# Fitting a minibinder to a DUF302 protein

Our target is a DUF302 domain-containing protein from a Candidatus Woesearchaeota archaeon. The site we are looking at brings together a strand, two helical stretches and the loops beside them.

Here is the target, which may be one domain of the full protein: MKNKDLLLKNVVNITHNEGGWTLTVIKKDGIQNFLIIPHLDTVEALTAKLQPDTNACLVVLNARKNLDVIAERWGELVNYPKLCVIFANPESSTDKRWIIFPHTHDKITERKTLKLGLESLFAMVEEVR

And here is our starting minibinder, 92 residues long: SLFEEVLKGLSPEERSAFRFLLNFLISFGFPPSYVRLIEEGFSGEEAAKMLKKFVKQKSKGMGKKFEEAMEIILKNPELVKKVLKVLLELEQ

Predicted starting complex, target first:
């Protein structure tokens, strides 16, 4: 058994397509909701579901358009301390994903260089074309 | 906060590298359990070697330029330890 088995022992259940979430992981100490939107146009499908303390992860493809939407809507997304965004490329030959936590990243990033910083991280995982 | 106190002691170039290294370590999942063990159990030089290895492994597409940009932090064992302390603060 691997280290992932130790992490999974806190998982009580996993539900699919409930409450408008693609996936919800129910743990002994709380829940984590996942919304999978491969191609973003806006973030309203996500933010309409969020309360300030909602534990949620938005999963998108590692594509330029998705990065641009997240950067454009950054000011709204930072208001949700437990929100993360995963940029994924399942076919990447190296790392298959990178993660941001807008609330946390905003504390340590200057807004004037935010987009350049995000683009630098984006470039480290192969882009989905 | 510790993050703000550390930044006050850095040059503008060091501040930019410190901020980006934090963003990078968070975004690519430098293990939180390793952060505590390394901060408490490793010298700054040992921690720097581990972070350099992680940076090199994770930055394949832009590796050399990124590695060189991060060297201003990674060559300084005391700054490396501060990176780890700030990561622990940001975790909770």
């Amino acid at each position: 058994m691997k280290n992932k088995d130790l992490l999974l022992k806190n998982v009580v259940n996993i539900t699919h397509n409930e409450g408008g979430w693609t996936l919800t992981v129910i743990k002994k100490d709380g829940i984590q909701n996942f919304l999978i939107i491969p191609h973003l146009d806006t973030v309203e499908a996500l933010t309409a579901k969020l309360q300030p303390d909602t534990n949620a992860c938005l999963v998108v493809l590692n594509a330029r358009k998705n990065l641009d939407v997240i950067a454009e809507r950054w000011g709204e997304l930072v208001n949700y301390p437990k929100l993360c965004v995963i940029f994924a490329n399942p076919e990447s030959s190296t790392d298959k994903r990178w993660i941001i936590f807008p609330h946390t990243h905003d504390k340590i990033t200057e807004r004037k260089t935010l987009k350049l910083g995000l683009e630098s991280l984006f470039a480290m995982v192969e882009e989905v074309r | 906060s510790l993050f703000e106190e550390v930044l006050k002691g850095l040059s503008p170039e060091e501040r930019s590298a410190f901020r980006f290294l934090l963003n990078f370590l968070i975004s690519f999942g430098f293990p939180p359990s390793y952060v505590r063990l390394i901060e408490e159990g490793f010298s700054g030089e040992e921690a720097a070697k581990m972070l350099k290895k992680f940076v090199k492994q994770k930055s394949k597409g832009m590796g050399k330029k990124f590695e060189e940009a991060m060297e201003i932090i990674l060559k300084n064992p005391e700054l490396v330890k501060k990176v780890l302390k700030v990561l622990l603060e940001l975790e909770q």

The binder's second helix supplies most of the starting interface, running from target Ile108 across to Leu121 and Met124. Every structure and binding change I describe is a computer prediction, with no measurement behind it. At each step, a script mutates the best design so far, which I call the reference.

## Around the target's strand

We begin with F28E, K58R, M62F and F66L. The modeling suggests that together they greatly loosen binding. In the reference, binder Phe28 lies against target Trp98, Leu121, Met124 and Val125, as well as Asp95. A glutamate would put charge among greasy side chains and beside another acid. That is a plausible cause, but we have four mutations and no reliable placement of the variant. We keep the starting design.

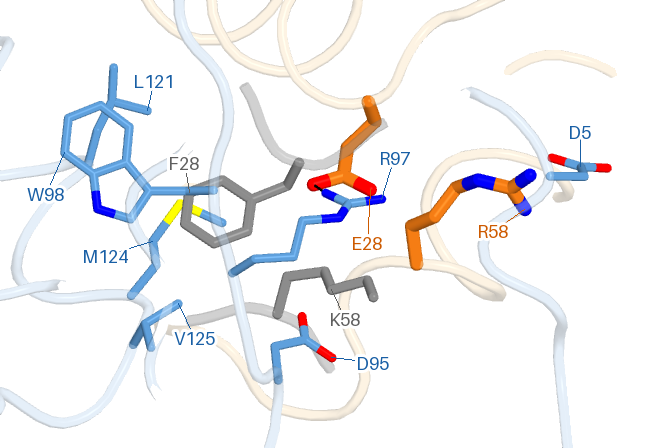
F28E and K58R near target Asp95, Trp98 and Met124, with old side chains gray, new ones orange and target residues blue. Here and below, any dashes link polar atoms that lie close in one sampled model; only those that persist from model to model count as bonds in the text.

Next, G29E presumably makes the binder superior to the reference. Gly29, in the loop after helix 2, has no lasting contact with the target. Glutamate forms a salt bridge with target Arg97 and rests against Ile99, so the gain likely comes from pairing opposite charges where there was no side chain. This becomes our reference.

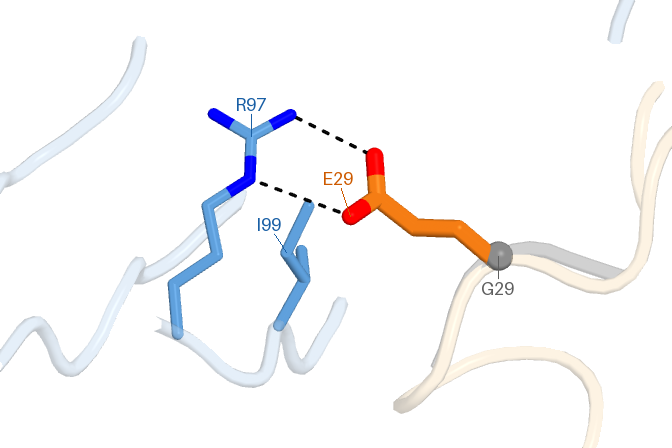
G29E beside target Arg97 and Ile99.

## Along the binder's second helix

Now take R19F, F20T, N23D and E29H. The predicted binding verdict: much worsened. These replace the binder side chains that hydrogen-bond to the target's Ile108 backbone and Thr109, along with the new partner for Arg97. Losing several polar links at once could explain it, though no trustworthy complex emerges to show us.

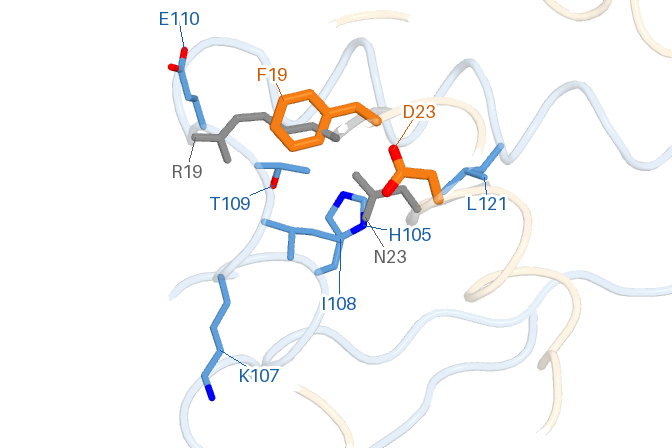
N23D and R19F near target His105, Ile108, Thr109 and Glu110.

The variant with F20V, L22I, F30Y and F66M shows a computed loss in affinity. The smaller Val20 gives up phenylalanine's contact with target Ser120 and Leu121. Binder Ile22 and Met66 keep their predecessors' partners, Tyr30 stays off the interface, and Lys60 picks up target Thr94. We cannot pin the loss on any one mutation.

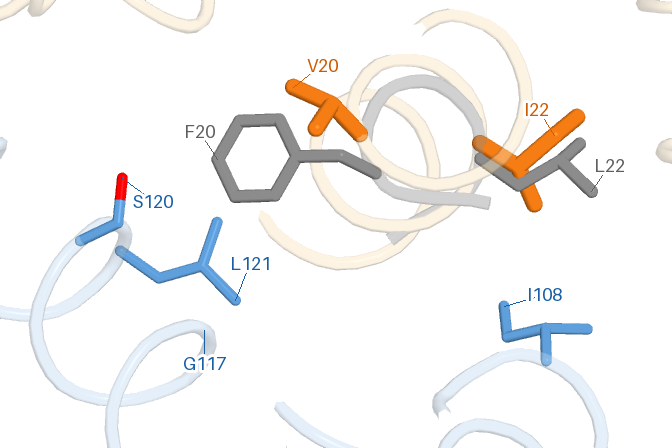
F20V and L22I near target Ile108, Ser120 and Leu121.

We assess F20G, F28M, G61R and F66M next, and predicted binding is stronger than the reference's. Arg61, in binder helix 4, reaches target Thr94, Met124, Val125 and Glu126 and hydrogen-bonds to the backbone of Ala123, where glycine offered nothing steady.

Elsewhere the interface thins. Binder Gly20 lets go of the target, Met28 retains only Asp95 and Met124, Met62 loses Met124, and Met66 shifts from Met124 to Ser120. The arginine's reach may outweigh those losses, but it is not tested alone. All four mutations carry forward.

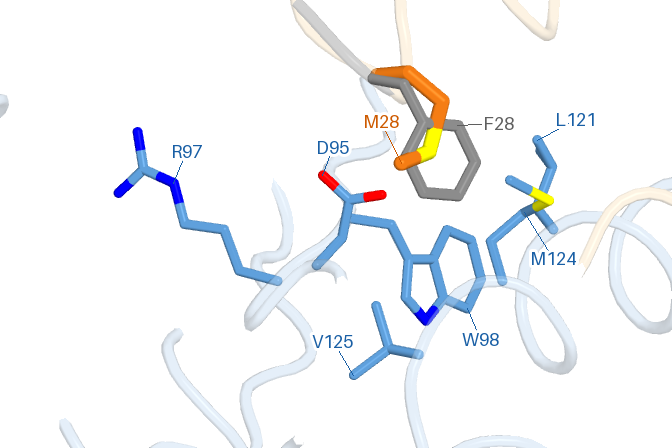
F28M among target Asp95, Trp98, Leu121 and Met124.

With R19H alone, the modeled complex suggests looser binding. Histidine still touches target Ile108 and Glu110, but lacks arginine's hydrogen bond to the Ile108 backbone. Its shorter side chain probably cannot carry a donor that far, and the binder keeps Arg19.

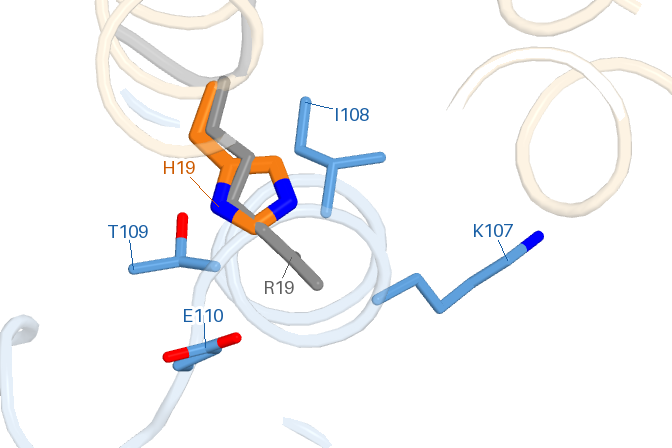
R19H beside target Ile108 and Glu110.

## The fourth helix and its neighbors

Combining R19I, K58D, R61Y and L90Y presumably makes the binder far inferior to the reference. There is no dependable pose, so we reason from what is removed. Both binder arginines donate hydrogen bonds to target backbone, and Lys58 pairs with target Asp95, which an aspartate would tend to repel. Any of these could contribute.

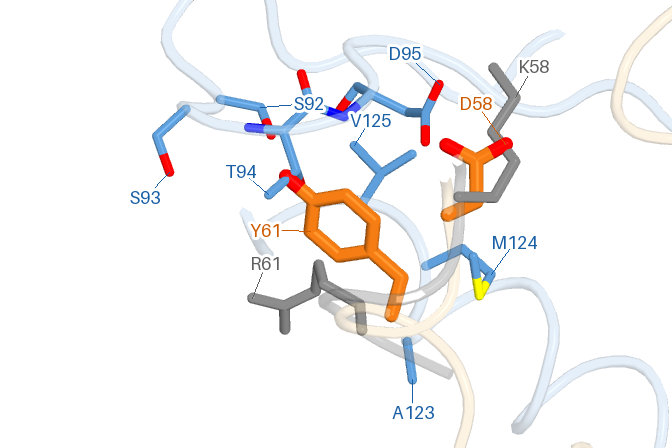
R61Y and K58D, overlaid on the earlier design's pose, near target Asp95, Ala123 and Met124.

For N23Q with K60N, the computed binding verdict is steady. Binder Gln23 still lies against target His105 and Ile108, and hydrogen-bonds to His105 in place of Thr109. Position 60 loses target Thr94, and Arg61 loses Val125. A longer neutral amide seems acceptable at 23, but the reference stays.

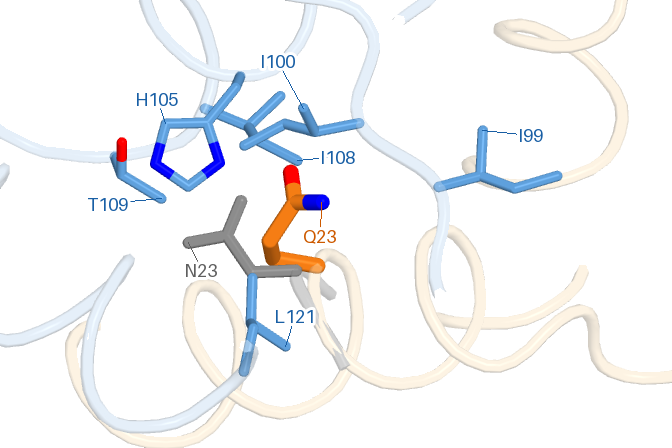
N23Q near target His105, Ile108 and Thr109.

Variant F24L gives essentially no change in predicted affinity. Phe24, on binder helix 2, leans on target Met124, whereas leucine only grazes it and Leu121. Binder Lys58 shifts its packing from target Asp95 to Met124, perhaps compensating. The ring looks dispensable, though we keep it.

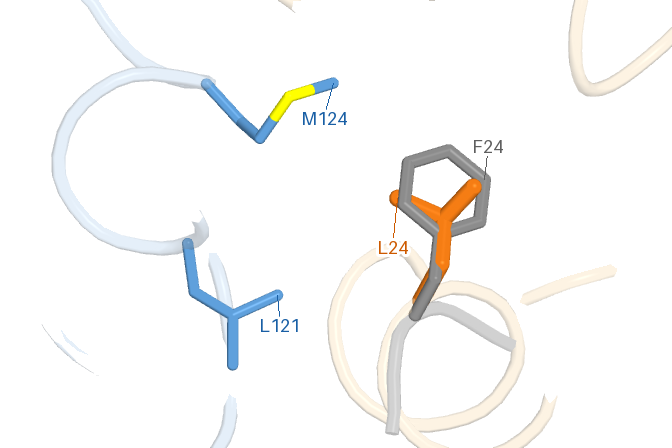
F24L beside target Leu121 and Met124.

This step brings F3Y, E29G, K49E and K58Y, and modeled binding is much weaker than the reference's. Binder Gly29 loses the salt bridge to target Arg97, and Tyr58 trades the one to Asp95 for a hydrogen bond. Tyr3 still meets target Ile108, while Glu49 has no steady partner. Binder Arg19 also exchanges its backbone hydrogen bond for a salt bridge to target Glu110. I suspect the two lost charge pairs, though this step isolates neither.

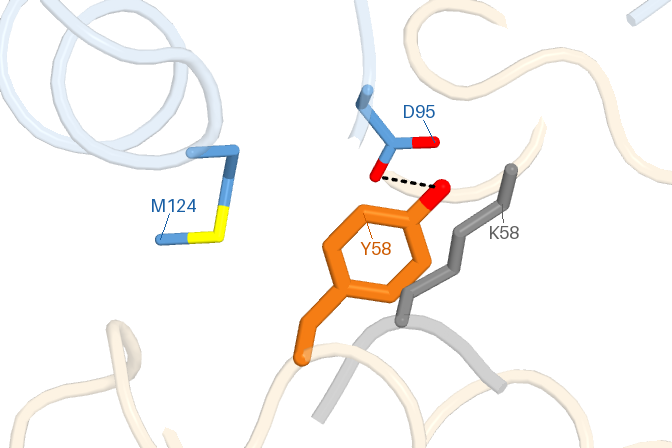
K58Y beside target Asp95 and Met124.

## The center of the site and its flanks

What about S27Y? The modeling suggests it loosens binding sharply. Ser27, on binder helix 2, sits against target Leu121 and hydrogen-bonds to the Ile99 backbone through both its own backbone and its hydroxyl. So close an approach probably leaves no room for a ring, and the variant finds no convincing fit.

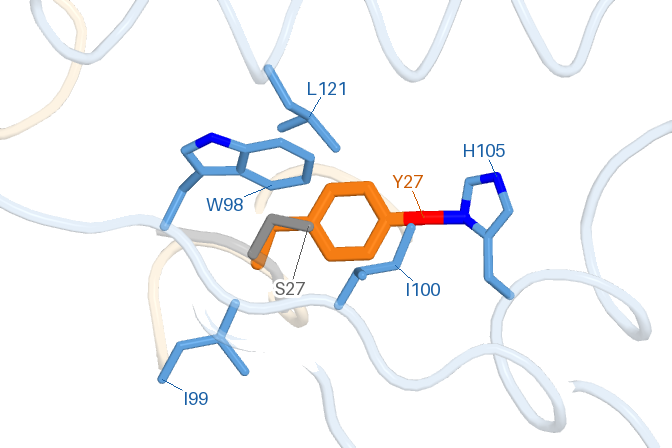
S27Y near target Ile99, His105 and Leu121.

F3L with P32L presumably makes a better binder than the reference. Leu3, in helix 1, touches target Ile108 as phenylalanine did, and position 32, in helix 3, has no steady contact either way. Elsewhere, binder Arg19 gains a salt bridge to target Glu110, and Met62 regains Met124. The effect may be indirect, since contacts at the mutated positions do not explain it. Both mutations join the reference.

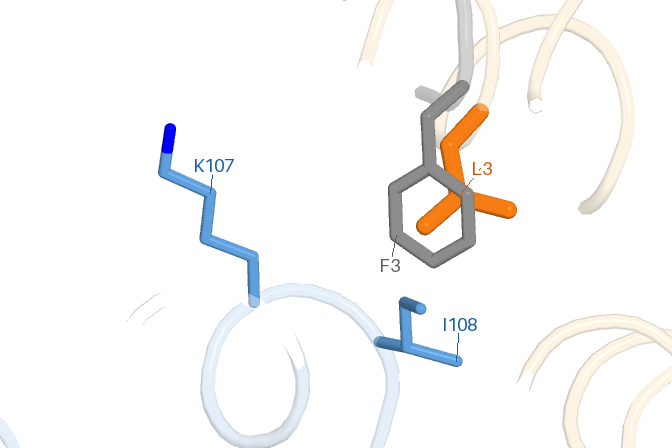
F3L beside target Lys107 and Ile108.

For K58E, R61K, M66R and L90M, the predicted verdict is much worse binding, with no settled pose. Binder Glu58 would face target Asp95 with a like charge, and Lys61 may not reproduce arginine's hydrogen bond to the Ala123 backbone. The changes at 66 and 90 also alter contacting residues, so the cause stays open.

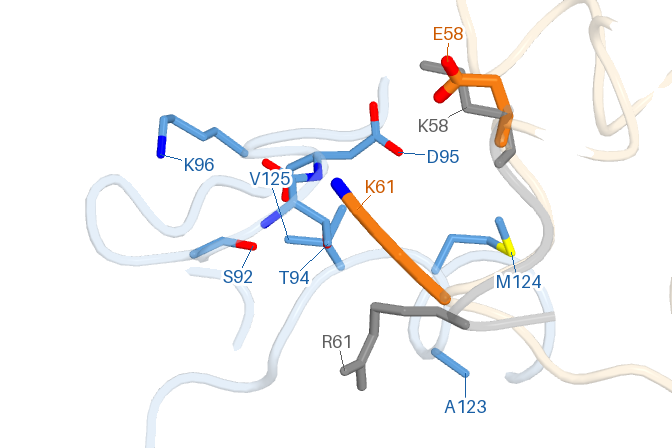
R61K and K58E, overlaid on the earlier design's pose, near target Asp95, Ala123 and Met124.

The variant carrying L3I, R19W, L22N and M28D shows a large computed loss in affinity. In the reference, binder Leu3, Arg19 and Leu22 all gather around target Ile108. Asn22 would make that cluster more polar, and Asp28 would put an acid beside target Asp95. These are inferences, as the variant cannot be placed reliably.

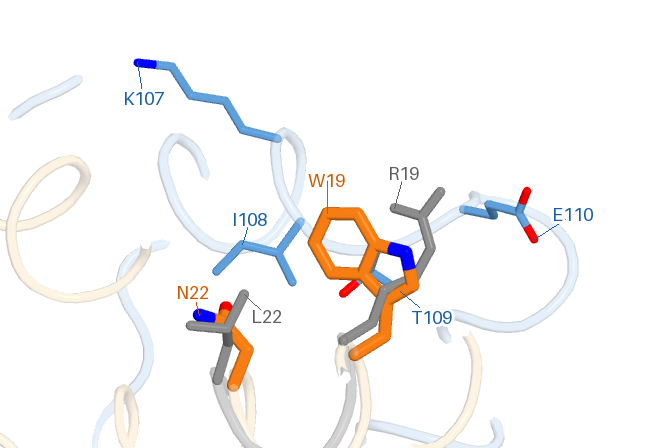
R19W and L22N, overlaid on the earlier design's pose, near target Ile108 and Glu110.

Now we assess N23R with G63N, and expected binding is far weaker than the reference's. Binder Asn23 hydrogen-bonds to target His105 and Thr109, in a spot that may be too tight for arginine. The variant docks differently, with Arg23 meeting the target's Leu7 and Asp29, and Asn63 brushing its Leu8.

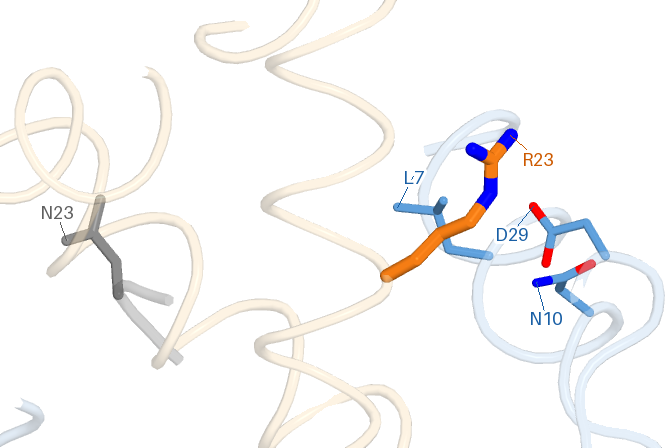
N23R near target Leu7, Asn10 and Asp29, with the earlier binder overlaid on the variant's pose.

Taking R19E, S27A, K58F and L90A together, the modeling suggests much looser binding and offers no credible complex. Binder Glu19 would confront target Glu110, Ala27 lacks the hydroxyl that bonds to Ile99, and Phe58 has no charge for Asp95. Ala90, in helix 6, offers less surface to target Thr104 and Ile108. The damage may well be cumulative.

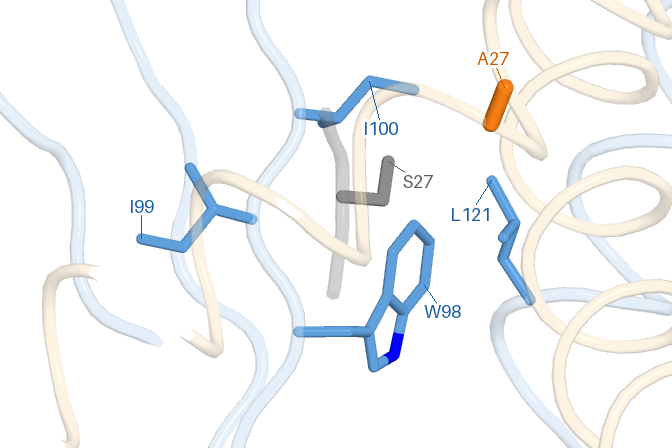
S27A, overlaid on the earlier design's pose, near target Ile99 and Leu121.

## The rim of the interface and beyond

G63N alone presumably leaves binding on par with the reference. This binder loop position goes from no steady contact to a light touch on target Ser120. We do not adopt it, but it points to N23R as the likely source of the loss when the two were paired.

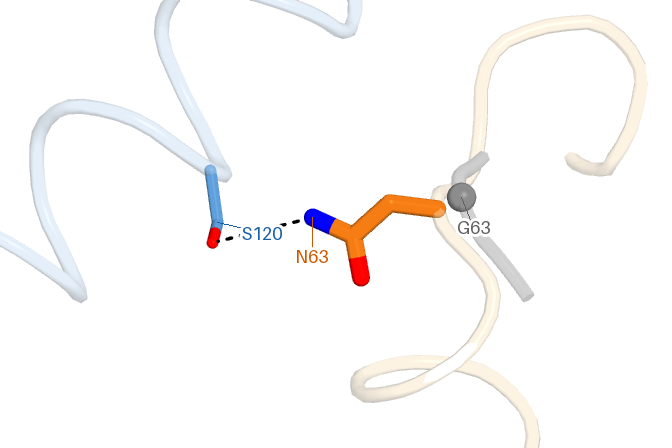
G63N beside target Ser120.

For S27L with R61T, the computed binding verdict is greatly worsened, and the binder's placement is uncertain. Leucine at 27, like tyrosine, may crowd the target's strand. Threonine at 61 is probably too short to span target Ala123 through Glu126. We cannot separate the two effects.

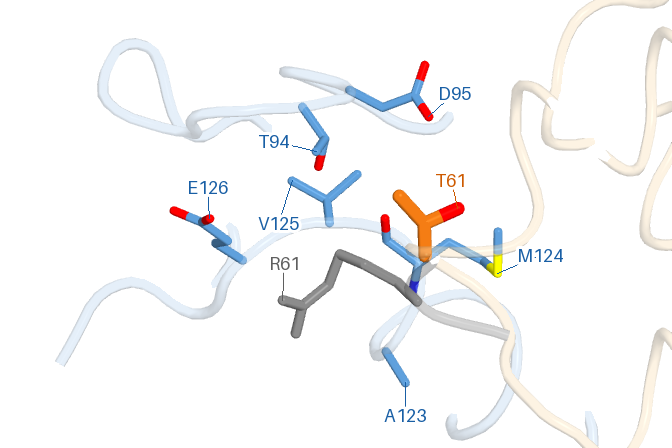
R61T, overlaid on the earlier design's pose, near target Ala123, Met124, Val125 and Glu126.

Variant E39Y gives about the same predicted affinity. Neither side chain at this position in binder helix 3 makes lasting contact with the target, which fits the result. The reference stands.

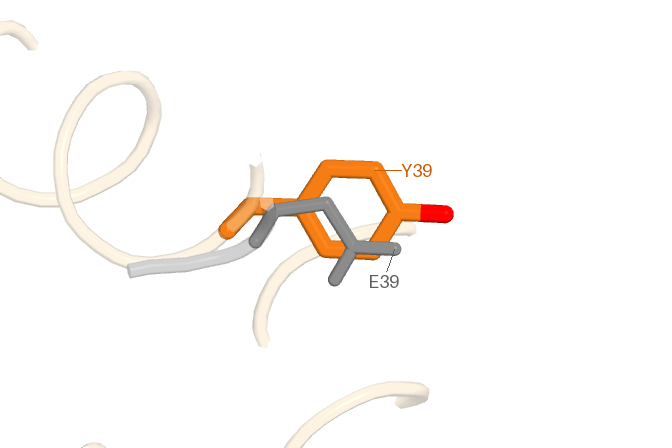
E39Y, with no target residue close enough to draw.

## The whole interface

Our best design is therefore the reference formed by adding F3L and P32L, which also carries F20G, F28M, G29E, G61R and F66M. It is predicted to bind far better than the start, through a confidently modeled interface.

Here is its sequence: SLLEEVLKGLSPEERSAFRGLLNFLISMEFPLSYVRLIEEGFSGEEAAKMLKKFVKQKSKRMGKKMEEAMEIILKNPELVKKVLKVLLELEQ

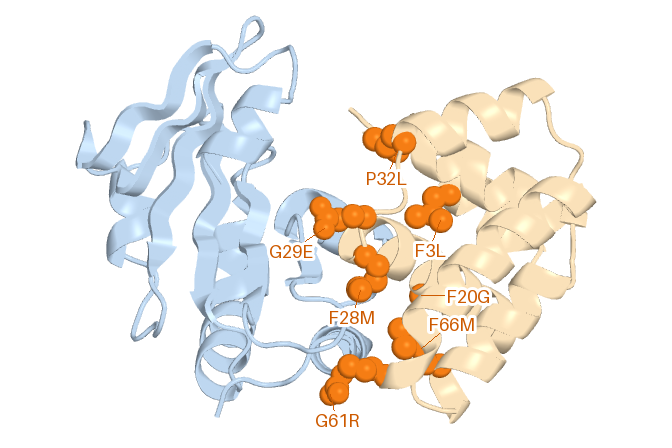
The final complex, with the target pale blue, the binder pale orange and side chains that differ from the start as orange spheres.

So what does this target want? At the center, the predictions favor compact polar residues on binder helix 2: serine at 27 against the target's Ile99 backbone, and a neutral amide at 23 beside His105. Around them, they favor nonpolar cover, with binder leucines 3, 22 and 90 on target Ile108, and residues such as Phe24 and Met28 on Met124.

At the edges, they favor charged side chains with a partner in reach: binder Glu29 for target Arg97, Lys58 for Asp95, Arg19 for Glu110 and the Ile108 backbone, and Arg61 for the Ala123 backbone. Single mutations support the choices at 19, 27 and 29, while the case for 58 and 61 rests on combined changes. The predictions argue against bulk at binder position 27, histidine at 19 and arginine at 23, and, less directly, against acids at 28 or 58, where they would face the target's Asp95.